The target, an RtcB family protein from Frankia sp. CN4 (possibly just one domain of it): MNDPDRLDAIAARMVTAQRANRGARHLANAAVELGEPVETASVAIILDEYRQAYREVHRVLTSGDPEDILYLVARMDPVVTGGTGGTGGTGV

The starting design, a 67-residue minibinder: SAEEAMFDALIRIMTELKKSNATEEMKYDVVQVLRRAAKLGLSADELMRDYERVVAKHKRLARARAQ

In silico complex, binder last:
């Protein structure tokens, strides 16, 4: 069973990687529309981090308890982790 | 990429569970679908198909309880 601090770190890494990936896609799409070169080296770094972050999520999915899996995926929602803080107090 | 598709599927599933005020029984069934998909290396499309079976099961249960 993973402790909550480790699950929070995994979720935060995945959310940060997802935001970077969506930002890179937005910038690449904009560059194509403007006829400008895409920064391929930066895109490769962002994709590599995305894969590494997802590898940790995958380990929890395969080996974690049901409660840990639900906790992790709920924490990966960008609205929850990127918006206002939750009410807290699920009592752990 | 395959990872991106899986991430999007996970978020979609959890968003739908939250919107639907899923029962604890439904949440447990969904967790088993997620675990199986990860262990077997299923695609995001296969995950979504298995999830939709869970959704259909619980819609039927909810309809039966409303009678």

The site was a mostly helical surface, with a hydrophobic stretch formed by target Leu61, Pro66, Ile69, Leu70, Val73 and Met76. Binder helix 1 lay along part of it and reached target Tyr50, Tyr54, Asn21 and Arg25, while helix 2 ran past target His58 and the loop at Gly64. All structures and binding effects described here were computed, and none was measured. Each trial was built on and compared with the best design so far, called the reference.

Trial 1, V31I, made no real difference to predicted binding. On binder helix 2, isoleucine touched the same target residues as valine had: Pro66, Ile69 and Leu70. The pose shifted, so the extra methyl group seemed to be accommodated without any net gain.

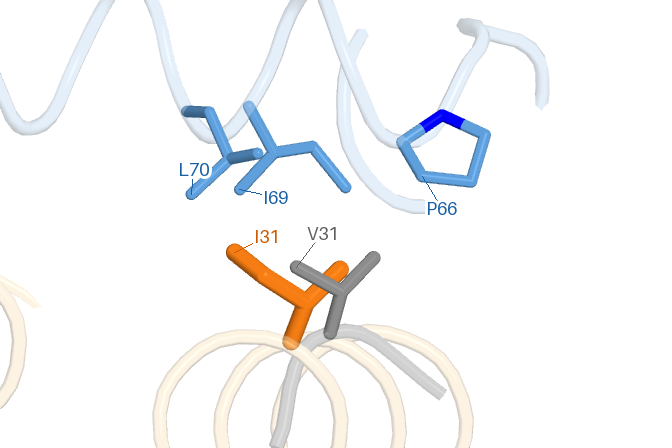
V31I beside target Pro66, Ile69 and Leu70, with the old side chain gray, the new one orange and target residues blue. The close-ups each come from a single predicted structure, whose polar contacts are dashed; the description keeps to bonds found in a majority of the models.

Trial 2, D8N/L10F/I11S/V31L, was strongly disfavored by the calculation. In the reference, binder Asp8 formed a salt bridge with target Arg22, while binder Leu10 and Ile11 rested on target Leu61 and Met76, respectively. The variant could not be placed reliably, so lost charge, lost hydrophobic surface and added bulk all remained possible causes.

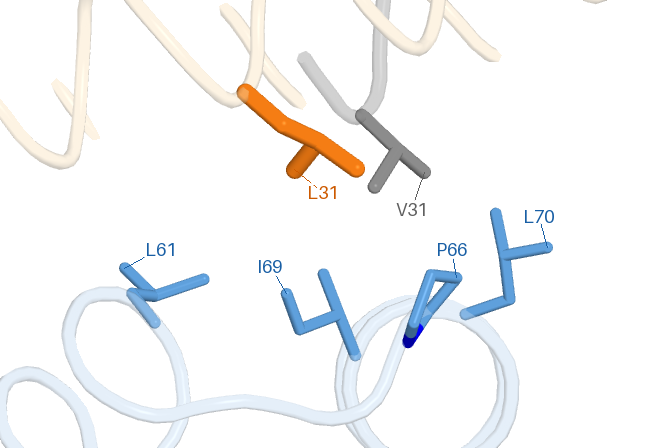
V31L with target Leu61, Pro66, Ile69 and Leu70.

In trial 3, E3I/F7Y/I11E/R35H was predicted to bind about as well as the reference. Binder Ile3 added contact with target Arg51, and binder Tyr7 lacked the phenylalanine's contact with target Tyr50. Position 11 traded target Met76 for Pro78 and a salt bridge to Arg22, while position 35 moved its hydrogen bond from the backbone of target Gly64 to that of Leu61. Gains and losses may have cancelled, and the starting design stayed the reference.

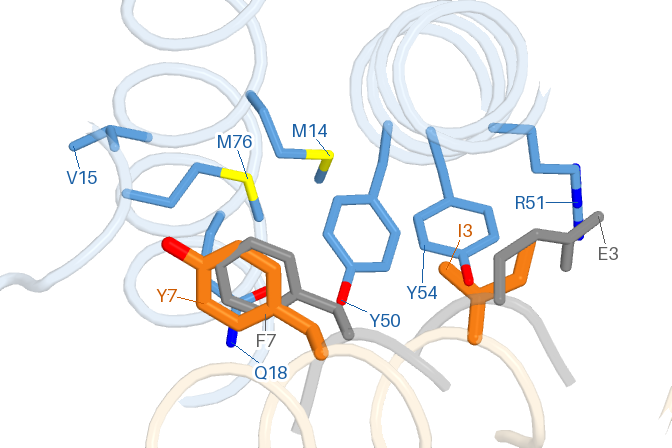
F7Y and E3I among target Met14, Gln18, Tyr50, Arg51, Tyr54 and Met76.

Trial 4, A5E/K39S, was favored by the calculation, and both substitutions were carried forward. Binder position 5 had no stable contact with the target before or after, and Ser39 only grazed target Thr62, against which the lysine had packed. These contacts did not explain the gain. Both substitutions made the binder more negative, but neither was tested alone.

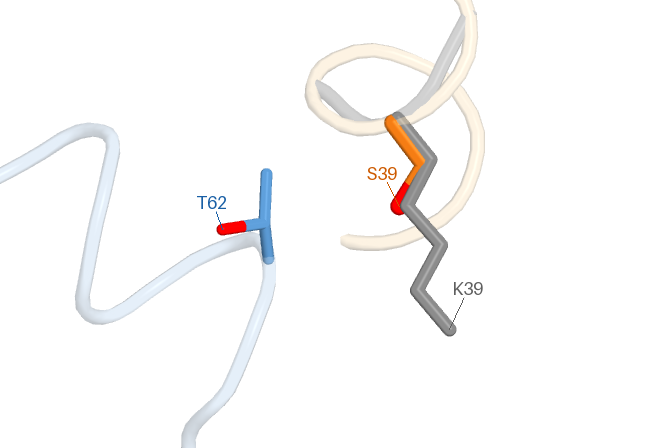
K39S next to target Thr62.

With E3N/E4D/R35W/A38L in trial 5, predicted binding became far worse. Binder Glu3 had lain against target Tyr50, Arg51 and Tyr54, and binder Glu4 had made polar contacts with target Asn21 and Arg25. On helix 2, Arg35 had hydrogen-bonded to the target backbone, and Ala38 had sat against target Leu61. Shortening the first pair or enlarging the second could have done the damage, but there was no dependable pose to inspect.

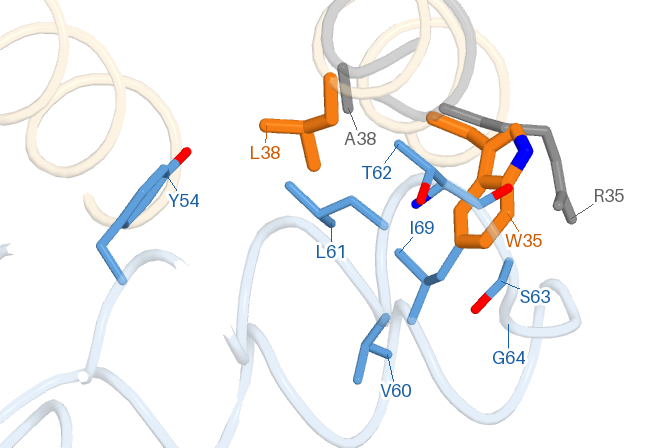
R35W and A38L laid onto the earlier design's pose, near target Leu61, Thr62, Gly64 and Ile69.

Trial 6, F7M/R35E, was also predicted to bind much worse, and its placement was uncertain. Binder Phe7 had nestled among target Met14, Gln18, Met76 and Pro78. Glutamate cannot donate a hydrogen bond to a backbone carbonyl as arginine can, so losing the link to target Gly64 was plausible, though the flexible methionine may have contributed.

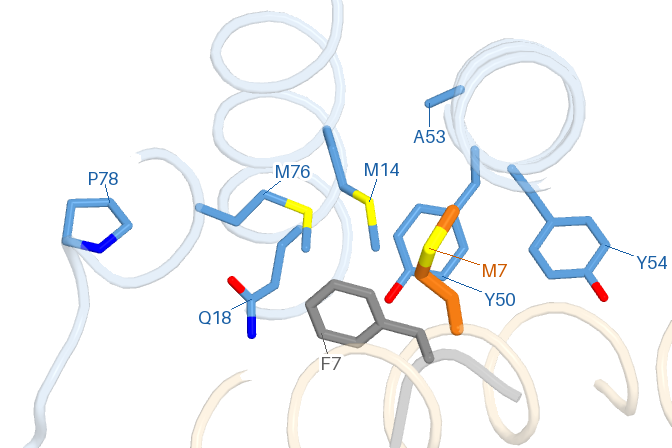
F7M surrounded by target Met14, Gln18, Tyr50, Met76 and Pro78.

Trial 7 made the single substitution A38M, which the calculation heavily disfavored. Binder Met38 kept the backbone hydrogen bond to target His58 and the contact with Leu61, and it also packed against His58. Elsewhere, binder Lys18 gained a salt bridge to target Asp77, but binder Glu3 and Ile11 lost target Tyr50 and Asp77, respectively. A long side chain at this close approach may have disturbed the seating of helix 1.

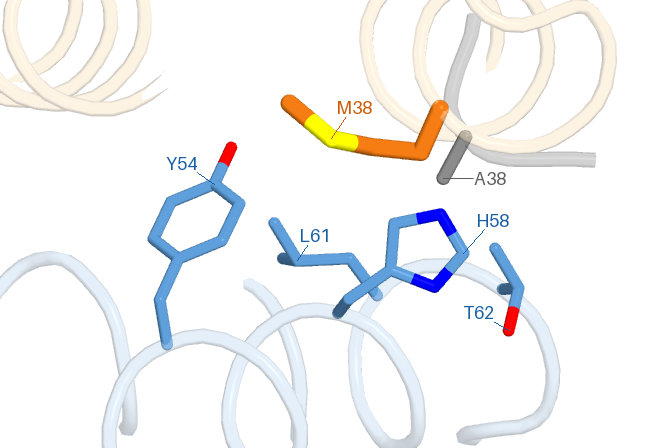
A38M with target Tyr54, His58, Leu61 and Thr62.

E3Y/R35N, trial 8, was predicted to bind far worse and gave no trustworthy pose. Asparagine might have been too short to reach target Gly64 as binder Arg35 had. The new ring at binder position 3 might equally have crowded target Tyr50 and Tyr54.

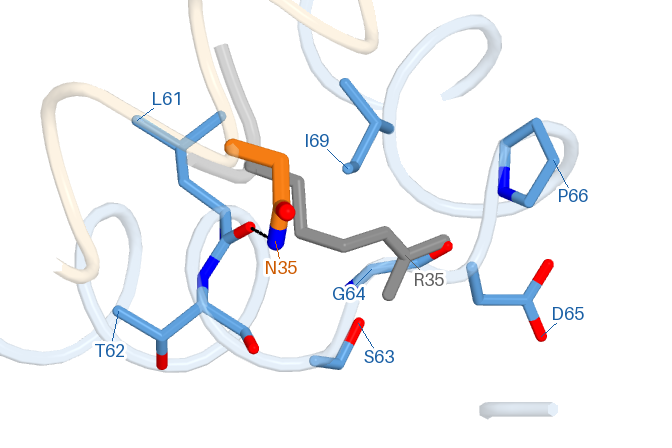
R35N beside the target stretch from Leu61 to Pro66, plus Ile69.

Trial 9 paired V31L/A38G, and the calculation strongly disfavored it. Binder Val31 had touched target Pro66 and Leu70, and binder Ala38 had touched target Leu61. No clear binding arrangement emerged. Glycine removes alanine's methyl group and tends to destabilize helices, which offered one explanation, although leucine could also have fitted poorly.

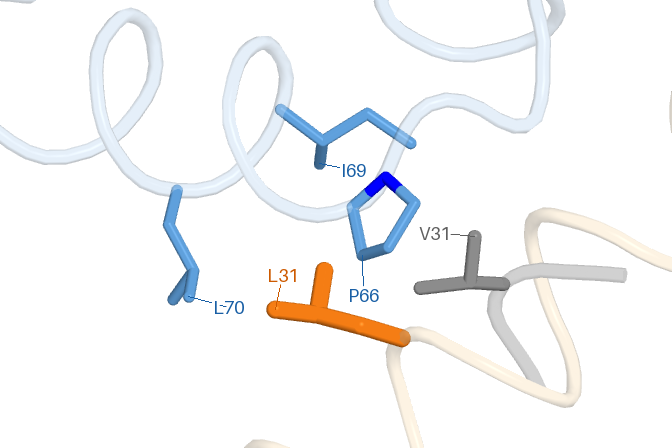
V31L facing target Pro66, Ile69 and Leu70.

Trial 10, V31A, was predicted to bind better and became the reference. Alanine still reached target Pro66 and Leu70, and binder Leu34, a helical turn away, now packed against target Ile69. The smaller residue may have let helix 2 settle more snugly. Size was not a simple rule, however, since isoleucine had been about equal to valine.

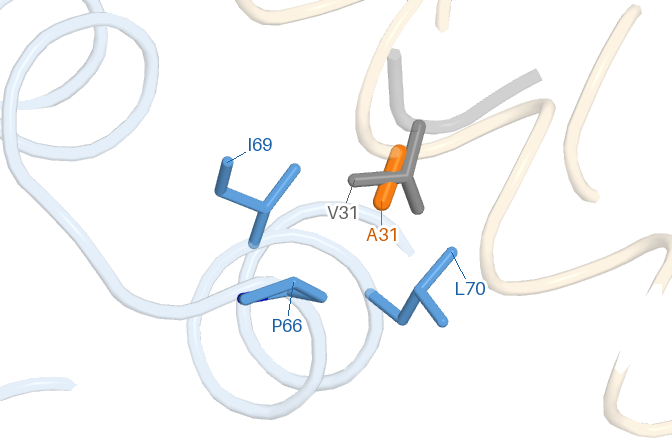
V31A with target Pro66, Ile69 and Leu70.

In trial 11, L10V/A38G sharply lowered predicted binding. Both original binder residues had leaned on target Leu61, one from each contacting helix. Their replacements were smaller and poorer helix formers, so packing or helix stability may have suffered, but the pose was too uncertain to say.

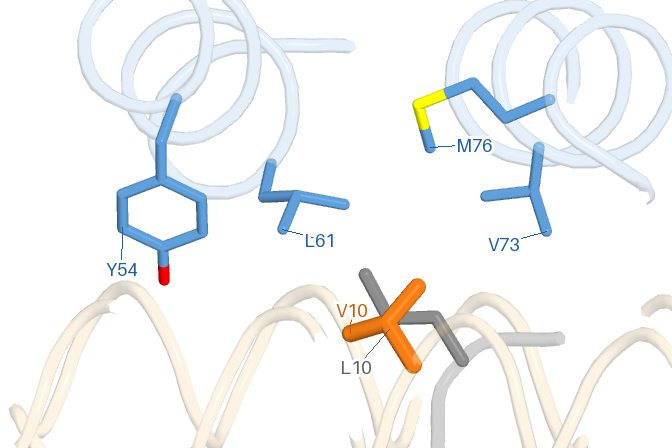
L10V near target Tyr54, Leu61, Val73 and Met76.

Trial 12, K18A/Y28R/A31V/A66R, was disfavored by a wide margin in the calculation. Binder Arg28 lost the tyrosine's packing on target Pro66, while binder Ala18 picked up target Val73 and Asp77, and binder Val31 added target Ile69. Position 66, on binder helix 3, still made no lasting contact. Binder Glu3 also left both target tyrosines. Losing the ring against proline and undoing V31A were reasonable suspects, though this trial could not separate them.

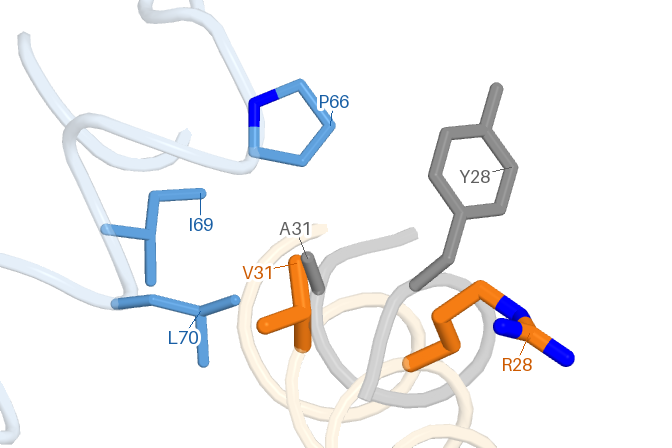
A31V and Y28R beside target Pro66, Ile69 and Leu70.

L10E alone, in trial 13, was predicted to bind much worse. Binder Glu10 still touched target Leu61 and gained a hydrogen bond to target His58. The pose shifted, however, taking binder Glu3 off target Tyr50 and Tyr54 and breaking the hydrogen bond from binder Glu4 to target Asn21. The new bond probably could not repay those losses and the cost of putting a charge in hydrophobic surroundings.

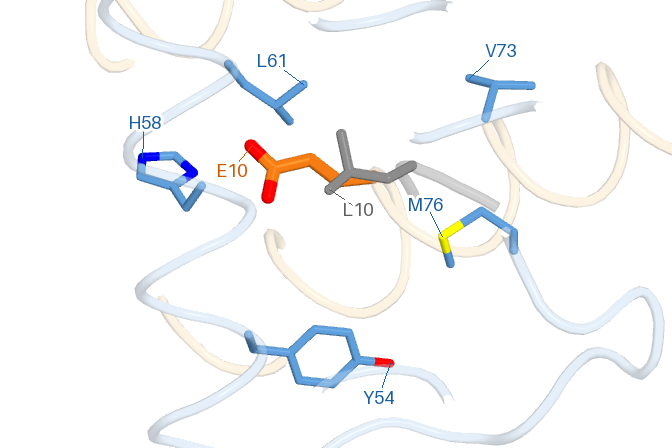
L10E among target Tyr54, His58, Leu61, Val73 and Met76.

Trial 14 introduced A31E/R35K, which the calculation strongly disfavored, leaving the pose unresolved. Binder Ala31 had faced target Pro66 and Leu70, an unlikely home for a carboxylate. Binder Arg35 had by now been hydrogen-bonding to the backbones of target Thr62 and Gly64 while resting on Ile69. Lysine kept the charge but lacked the broad guanidinium group, so either substitution could have hurt.

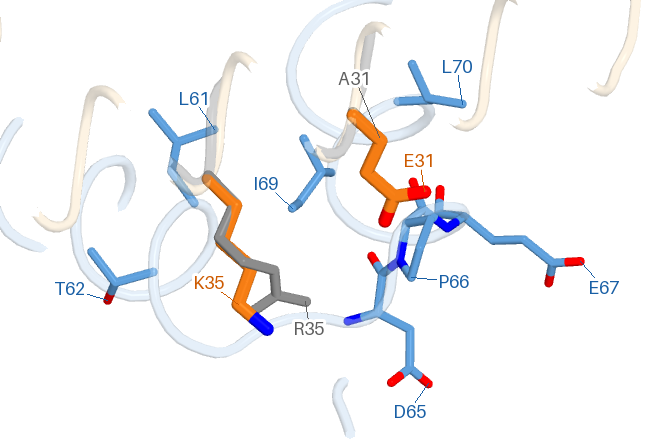
R35K and A31E laid onto the earlier design's pose, with target Thr62, Pro66, Ile69 and Leu70.

Trial 15, F7T/M26E/L34F/S39K, was favored by the calculation and became the reference. Binder Thr7 kept target Gln18, gave up the ring's contacts with target Met14, Met76 and Pro78, and hydrogen-bonded to target Tyr50. Binder Leu10 switched from target Leu61 to Met76, and binder Phe34 reached target Val73 as well as Ile69. The restored Lys39 packed against target Thr62, while binder position 26 still had no steady partner. A new polar contact and broader hydrophobic coverage may have worked together, but no single substitution could be credited.

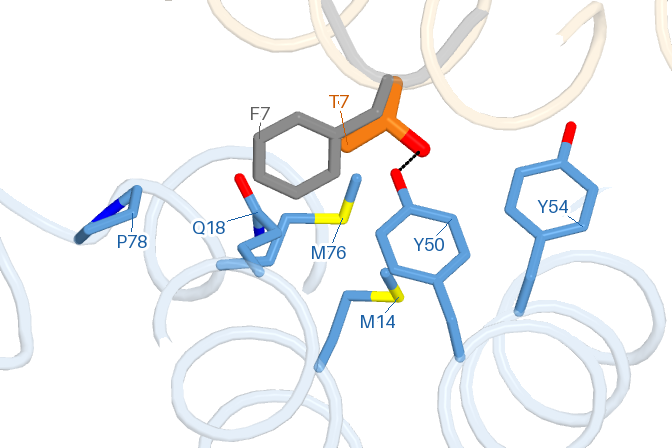
F7T with target Met14, Gln18, Tyr50, Tyr54, Met76 and Pro78.

In trial 16, E3W was predicted to bind worse. Tryptophan retained target Tyr50 and Tyr54 and added Arg51, but binder Met6 lost target Tyr54 and binder Leu10 lost target Met76. The large ring seemed to gain its own contact at the expense of others along helix 1.

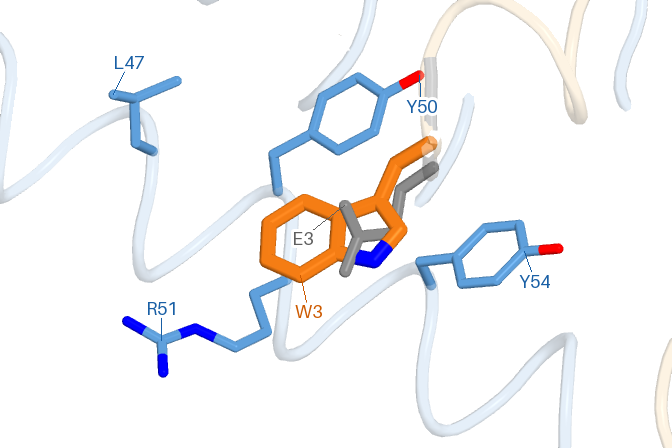
E3W beside target Leu47, Tyr50, Arg51 and Tyr54.

Trial 17, I11K/Q32W/R35Y/A38T, was heavily disfavored by the calculation, with no reliable placement. Binder Ile11 had packed against target Met76 and Asp77, whereas binder Gln32 had only brushed target Pro66. The variant also removed the arginine that held the target backbone and put a branched side chain at position 38, leaving several possible causes.

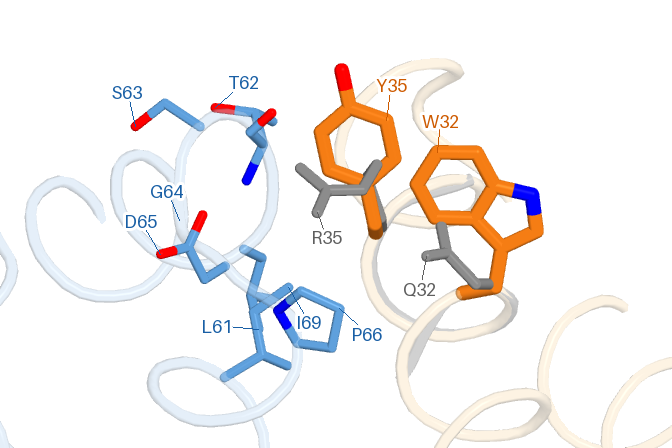
R35Y and Q32W laid onto the earlier design's pose, near target Thr62, Gly64, Pro66 and Ile69.

The best design was the one from trial 15, which had a confidently modelled interface and was predicted to bind far better than the start. With position 39 back to lysine, it carried A5E/F7T/M26E/V31A/L34F.

Its sequence: SAEEEMTDALIRIMTELKKSNATEEEKYDVAQVFRRAAKLGLSADELMRDYERVVAKHKRLARARAQ

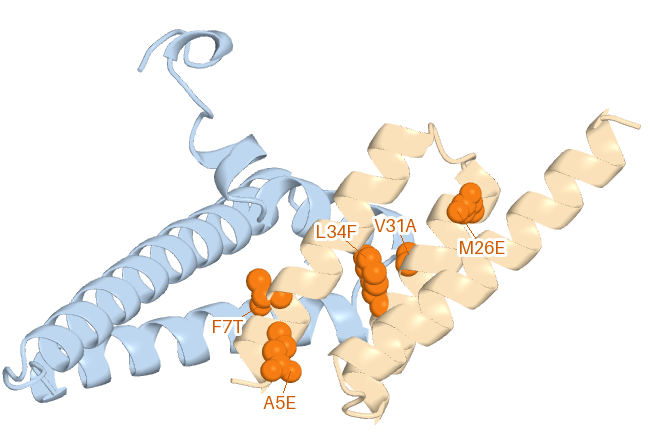
The whole final complex, with the target pale blue, the binder pale orange and side chains that differ from the start as orange spheres.

Overall, the predictions favored a closely fitted hydrophobic center. Binder Leu10, Ile11 and Met14 covered target Leu70, Val73, Ala74 and Met76, while binder Tyr28, Ala31 and Phe34 covered target Pro66, Ile69 and their neighbors. Single substitutions supported small residues at binder positions 31 and 38, where alanine beat valine and methionine, respectively, and supported leucine over glutamate at 10.

Around that center, the favored design placed binder Glu3 and Met6 against the target tyrosines, and acidic Glu4 against target Asn21 and Arg25. Binder Thr7 hydrogen-bonded to target Tyr50, though it and Phe34 were favored only as part of a group. A hydrogen-bond donor able to reach the target backbone near Thr62 and Gly64 appeared to suit binder position 35. Arginine served and histidine was tolerated in one combination, but that position was never changed alone.

The predictions argued against a negative charge at binder position 10, tryptophan at 3 and a long side chain at 38, and more tentatively against glycine at 38. In the first three cases the new side chain gained a contact while others were lost elsewhere, so a substitution was best judged by how the whole binder sat on the target.